The starting design was a 113-residue nanobody modelled against an HPr-rel-A system PqqD family peptide chaperone from Sphingomonas, or possibly one domain of it.

Target sequence: MAPLPHFRAEPYAVHPVIATADDMTLLFHRASGETHLLAAPMPDMLELLGEAPDTAAGLTARLCDRLGIAVDEEAGTVVSHRLAELEAAGLVWRD

Starting nanobody: QVQLQESGGGLVQAGGSLRLSCAASGNLDDNDVMGWYRQAPGKEREFVAAITSGGITLYADSVKGRFTISRDNAKNTVYLQMNSLKPEDTAVYYCASLIEEYWGQGTQVTVSS

Co-folded model of the target and the binder:
Amino acid sequence: MAPLPHFRAEPYAVHPVIATADDMTLLFHRASGETHLLAAPMPDMLELLGEAPDTAAGLTARLCDRLGIAVDEEAGTVVSHRLAELEAAGLVWRD
Amino acid sequence: QVQLQESGGGLVQAGGSLRLSCAASGNLDDNDVMGWYRQAPGKEREFVAAITSGGITLYADSVKGRFTISRDNAKNTVYLQMNSLKPEDTAVYYCASLIEEYWGQGTQVTVSS
């Protein structure tokens, strides 16, 4: 069985949050010069991956712990979908 | 060096409207994100609205539907149209460039009943 992929993000300083309102965040990616509008929980996911890379399951557990909620199948599904969006945006990559 | 100067503040009755302007002097990066913040007496400065160079906007829930941010890049000017004003909107309003982190000196908005 092949090892599960680990996802990575750059540290906060490379993609700082510049404004947040409700559940939406404007995030500036310094290397590309692009500003991204991200829905929750994507900013938290980026912060966690910037601290340490992880598998999707590991990230789900860390995210749920941060948010004070139980880990369940829906959380894993949300994290997987948001990782794909973050990969497409160039903010996350996998080994 | 960039300076941001707000104008258009004043005294207005509840339900009224004001239009704030923020003129940039110097060479502000056209790709910066421009925004408005406000600070009422005894409160922390709070986010009001932002607009990206591509026209994407973000609003605080307290002003959504009543305020509109816009920008004119040719004039290096950002606007905040404030409609349906409430006494709770009374504050000093600050213009900011959010990436380069320049701040204006603020303009007072006072909404009376």

Numbering runs sequentially along each chain, not by an antibody scheme. All structures and binding effects described here were computed, not measured.

The nanobody sat against a largely nonpolar patch on the target's strands. In CDR1, V33 touched target I18 and T35. In CDR2, T52 met target T35, I56 met target L37, and L58 lay across target A19, T20, A21 and L26. CDR3 placed L98 against target I18 and I99 against target F28. From the framework, F47 covered target A19 and A21, while D61 touched the similarly charged target D22.

Each design below was compared with the reference, meaning the best design up to that point.

## Design 1: T52→H

T52→H in CDR2 was far inferior by the score. The small threonine had rested against target T35, whereas the histidine design had no reliable pose. An imidazole ring may be too bulky for that space.

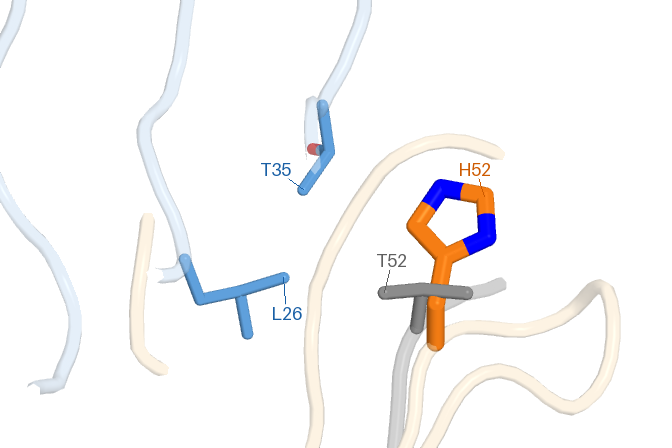
T52→H near target L26 and T35, with the old side chain gray, the new one orange and target residues blue. Only one of the repeated predictions is pictured each time, with dashes for its possible hydrogen bonds; the text goes by what most predictions agree on, which may be fewer bonds.

## Design 2: I99→L

With I99→L in CDR3, the score was essentially unchanged. Leucine kept the contact with target F28 and also reached target I18, while binder L58 picked up target M24. Either aliphatic shape seemed to suit the aromatic neighbor, but the added contacts brought no clear benefit, so I99 stayed.

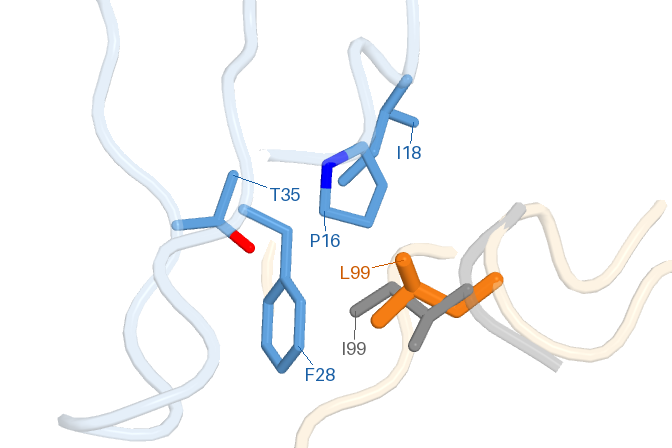
I99→L with target P16, I18, F28 and T35.

## Design 3: L58→I

The CDR2 substitution L58→I was inferior by the score. Leucine had spanned target A19, T20, A21 and L26, but its isomer could not be placed with confidence. Isoleucine is similarly hydrophobic and branches closer to the backbone, which suggests that shape mattered here.

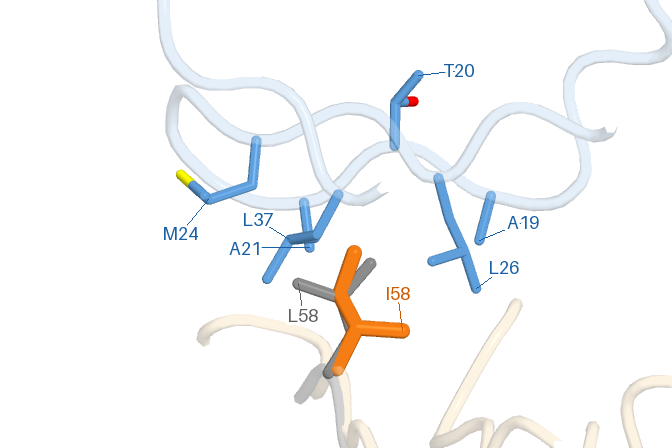
L58→I with target A19, T20, A21, M24, L26 and L37.

## Design 4: L58→V

By the score, L58→V was far inferior to the reference. No dependable pose emerged. Valine shares isoleucine's early branch and is a carbon smaller, so it probably could not cover the surface from target A19 to L26 as leucine had.

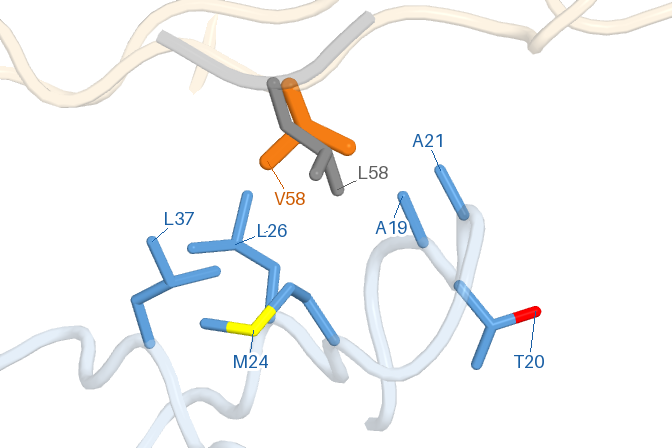
L58→V with target A19, T20, A21, M24, L26 and L37.

## Design 5: L58→N

L58→N also proved far inferior by the score, and its placement was uncertain. Asparagine roughly mimics leucine's outline but ends in a polar amide. Burying that group against the target's alanines and L26 would likely cost hydrogen bonds to water with little in return.

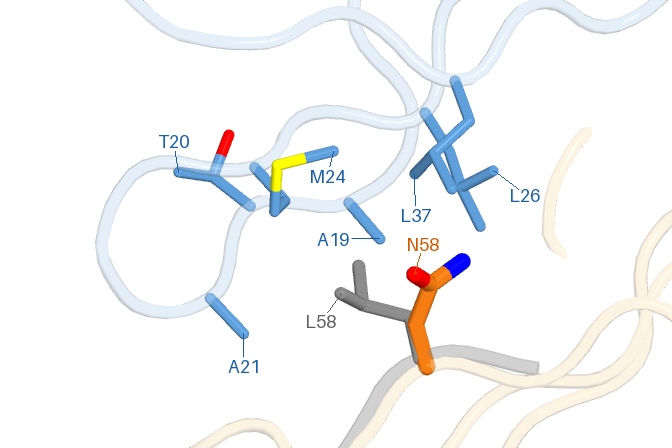
L58→N laid onto the reference pose, with target A19, T20, A21, M24, L26 and L37.

## Design 6: L58→W

The score put L58→W far below the reference. Tryptophan offered ample nonpolar surface, yet no convincing pose replaced leucine's packing. Its large, rigid indole may not have fitted between the nanobody and the target's strands.

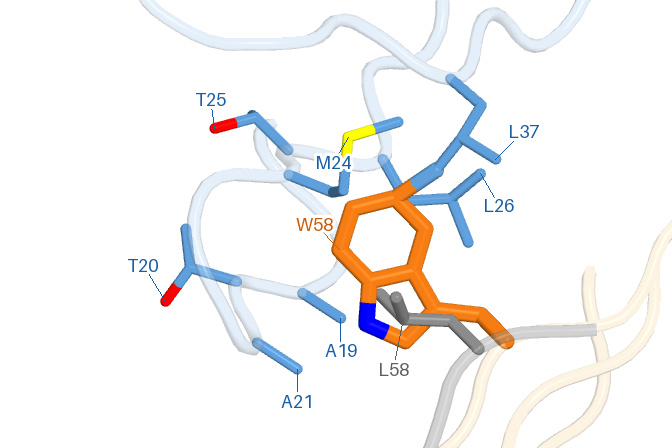
L58→W with target A19, T20, A21, M24, T25, L26 and L37.

## Design 7: L58→S

L58→S gave another design that was far inferior by the score, again without a trustworthy pose. Small and polar, serine would be expected to leave the patch around target A21 and L26 poorly covered.

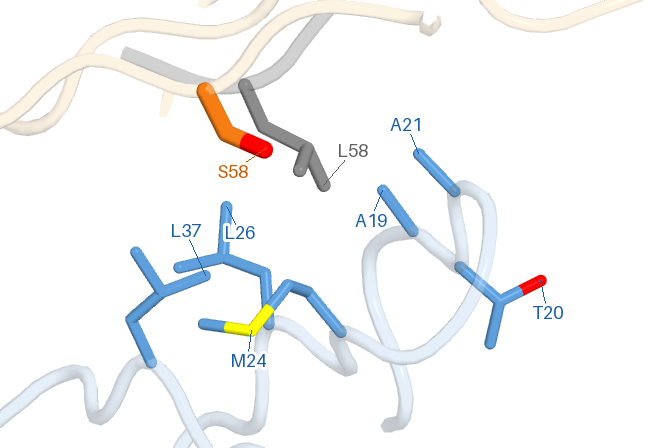
L58→S with target A19, T20, A21, M24, L26 and L37.

## Design 8: V33→T

V33→T in CDR1 was superior by the score and became the reference. Valine had touched target I18 and T35. Threonine kept only I18, and binder L58 gained target M24. Exchanging a methyl for a hydroxyl preserves the branched shape and may have let the interface settle differently. The contacts left the gain unexplained, however, since the M24 contact had also appeared with I99→L to no clear advantage.

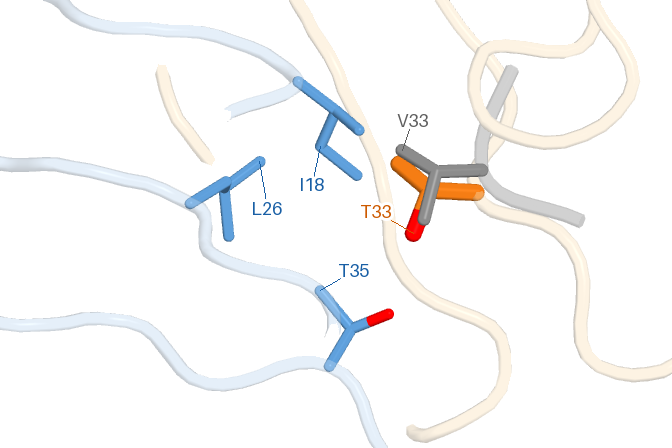
V33→T with target I18, L26 and T35.

## Design 9: E101→K

Added to the T33 reference, E101→K in CDR3 left the score about level. Neither glutamate nor lysine made a lasting contact with the target, which probably explains why reversing the charge mattered so little. E101 was retained.

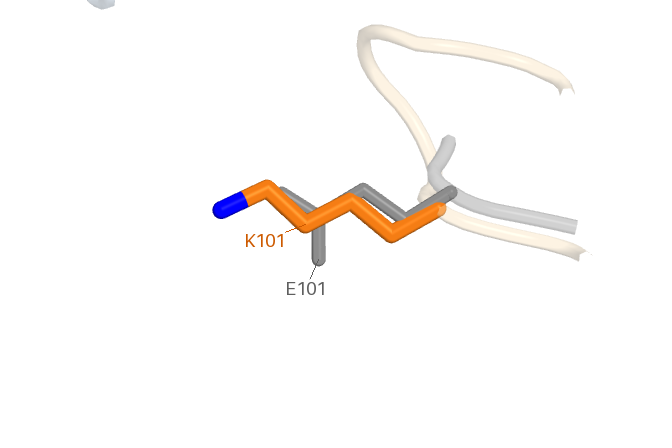
E101→K, with no target residue close enough to be drawn.

## Design 10: D32→E

D32→E in CDR1 was superior by the score, and the reference now carried both E32 and T33. Neither aspartate nor glutamate touched the target consistently, but the neighboring binder residue N31 came to rest against target G33. The extra methylene may have acted indirectly, shifting the loop while preserving its charge.

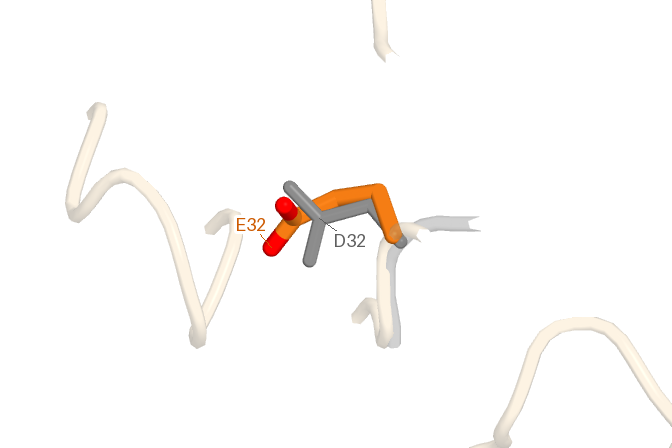
D32→E, with no target residue close enough to be drawn.

## Design 11: L58→E

Against this reference, L58→E in CDR2 was far inferior by the score. Leucine had covered target A19, T20, A21, M24 and L26, while glutamate yielded no credible pose. A carboxylate is costly to remove from water, and this mostly nonpolar patch offered no positive charge to compensate.

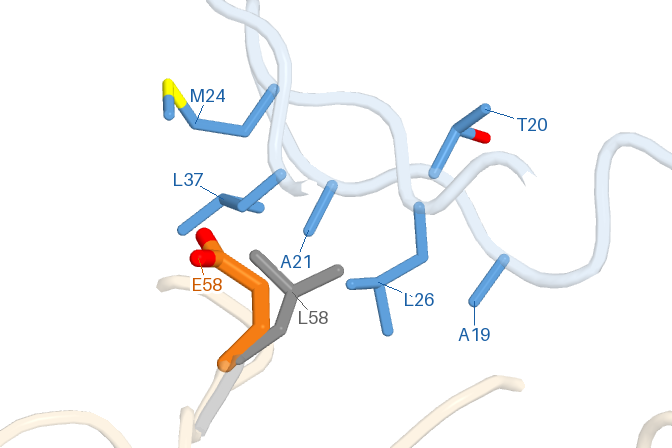
L58→E laid onto the reference pose, with target A19, T20, A21, M24, L26 and L37.

## Design 12: L98→I

The score judged L98→I in CDR3 far inferior. Isoleucine still touched target I18, as leucine had, but framework residue F47 lost target A21. Branching nearer the backbone may have nudged the whole nanobody, although that lost contact hardly accounted for so large a drop.

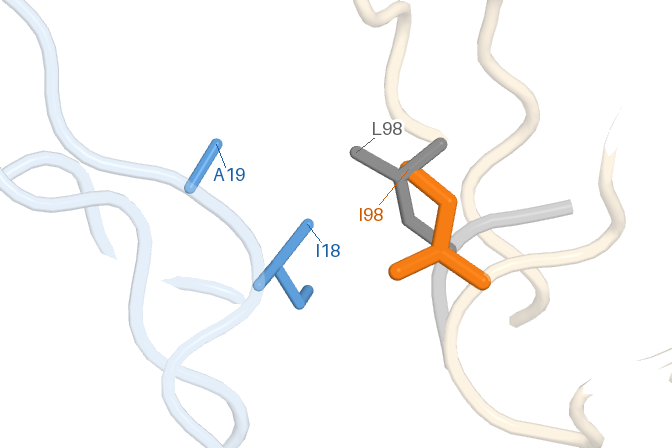
L98→I with target I18 and A19.

## Design 13: N31→H

N31→H in CDR1 was comparable to the reference by the score. Histidine lay against target G33 just as asparagine had. Both end in flat, polar groups that could plausibly rest on the backbone exposed at a glycine. N31 was kept.

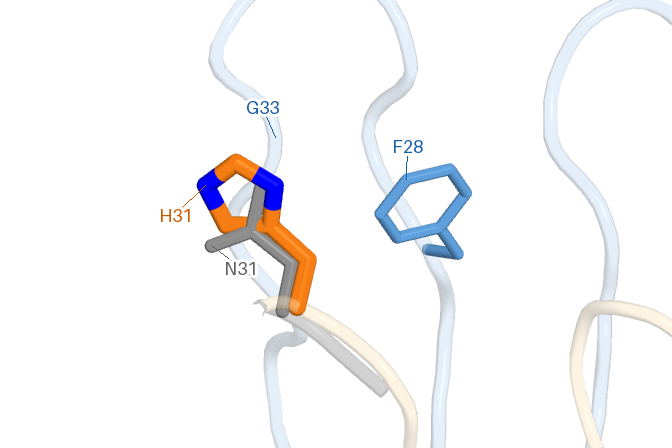
N31→H with target F28 and G33.

## Design 14: A50→D

For A50→D in CDR2, the result was far inferior by the score. Alanine had only grazed target L26, and the aspartate design could not be positioned reliably. The substitution probably forced both bulk and charge into a tight, nonpolar space, so a light contact did not imply room to spare.

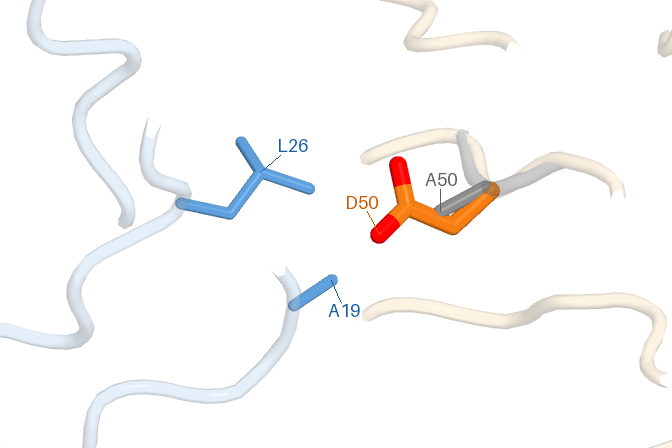
A50→D laid onto the reference pose, with target A19 and L26.

## Design 15: N31→I

N31→I in CDR1 came out far inferior by the score. Unlike asparagine and histidine, isoleucine held no stable contact with target G33 or any other target residue. Binder E32 gained a hydrogen bond to target T35, which evidently did not compensate. A branched, nonpolar side chain may have disturbed how the loop lay.

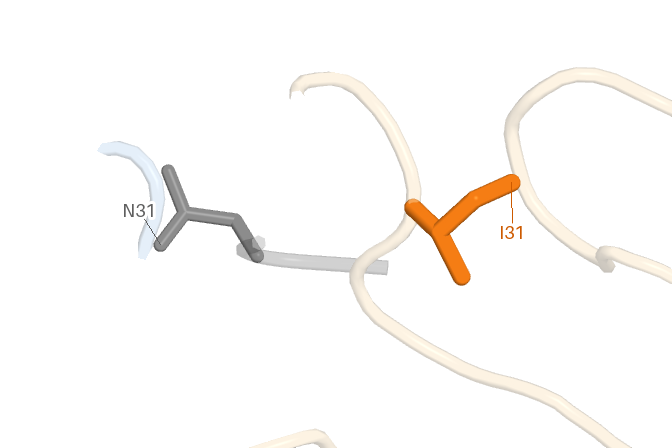
N31→I with the reference binder laid onto the new pose, and no target residue close enough to be drawn.

## Design 16: T33→V

The reversion T33→V in CDR1 was about even with the reference by the score. Valine kept target I18 and regained target T35, while binder I99 lost its contact with target I18. Threonine's earlier advantage was thus not evident alongside E32, suggesting that it depended on the surrounding loop. T33 remained.

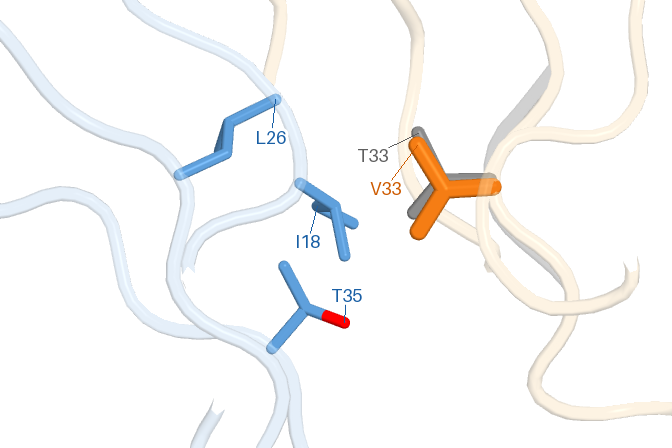
T33→V with target I18, L26 and T35.

## The resulting nanobody

Design 10, carrying D32→E/V33→T, was the best overall and far superior to the start by the score.

Final nanobody: QVQLQESGGGLVQAGGSLRLSCAASGNLDDNETMGWYRQAPGKEREFVAAITSGGITLYADSVKGRFTISRDNAKNTVYLQMNSLKPEDTAVYYCASLIEEYWGQGTQVTVSS

Its interface was predicted with moderate confidence. Relative to the start, binder N31 had gained target G33, L58 had gained target M24 and I99 had gained target I18, while position 33 no longer touched target T35. Framework K64 also formed a salt bridge with target D22, possibly offsetting the like charge of binder D61 nearby.

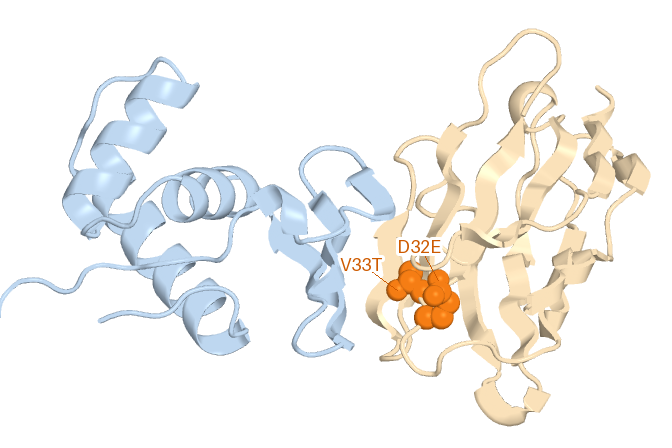
The whole final complex, with the target pale blue, the binder pale orange and side chains that differ from the start shown as orange spheres.

## What this target wants

The predictions favored closely fitted nonpolar packing on the target's strands. Leucine at binder position 58, covering target A19, T20, A21, M24 and L26, outperformed every alternative tried. Position 98 likewise favored leucine over isoleucine against target I18, whereas position 99 accepted either beside target F28. Binder F47 and I56 completed the packing but were never varied.

In CDR1, the predictions favored a flat, polar residue at 31, asparagine or histidine, against target G33, and glutamate over aspartate at 32. A small branched residue suited 33, with threonine ahead of valine only while D32 was present.

The changes to avoid, by these predictions, were added bulk or charge at the small residues A50 and T52, each tested once, isoleucine at 31 or 98, and any departure from leucine's size, shape or hydrophobicity at 58. Reversing the charge at 101, away from the target, made little difference.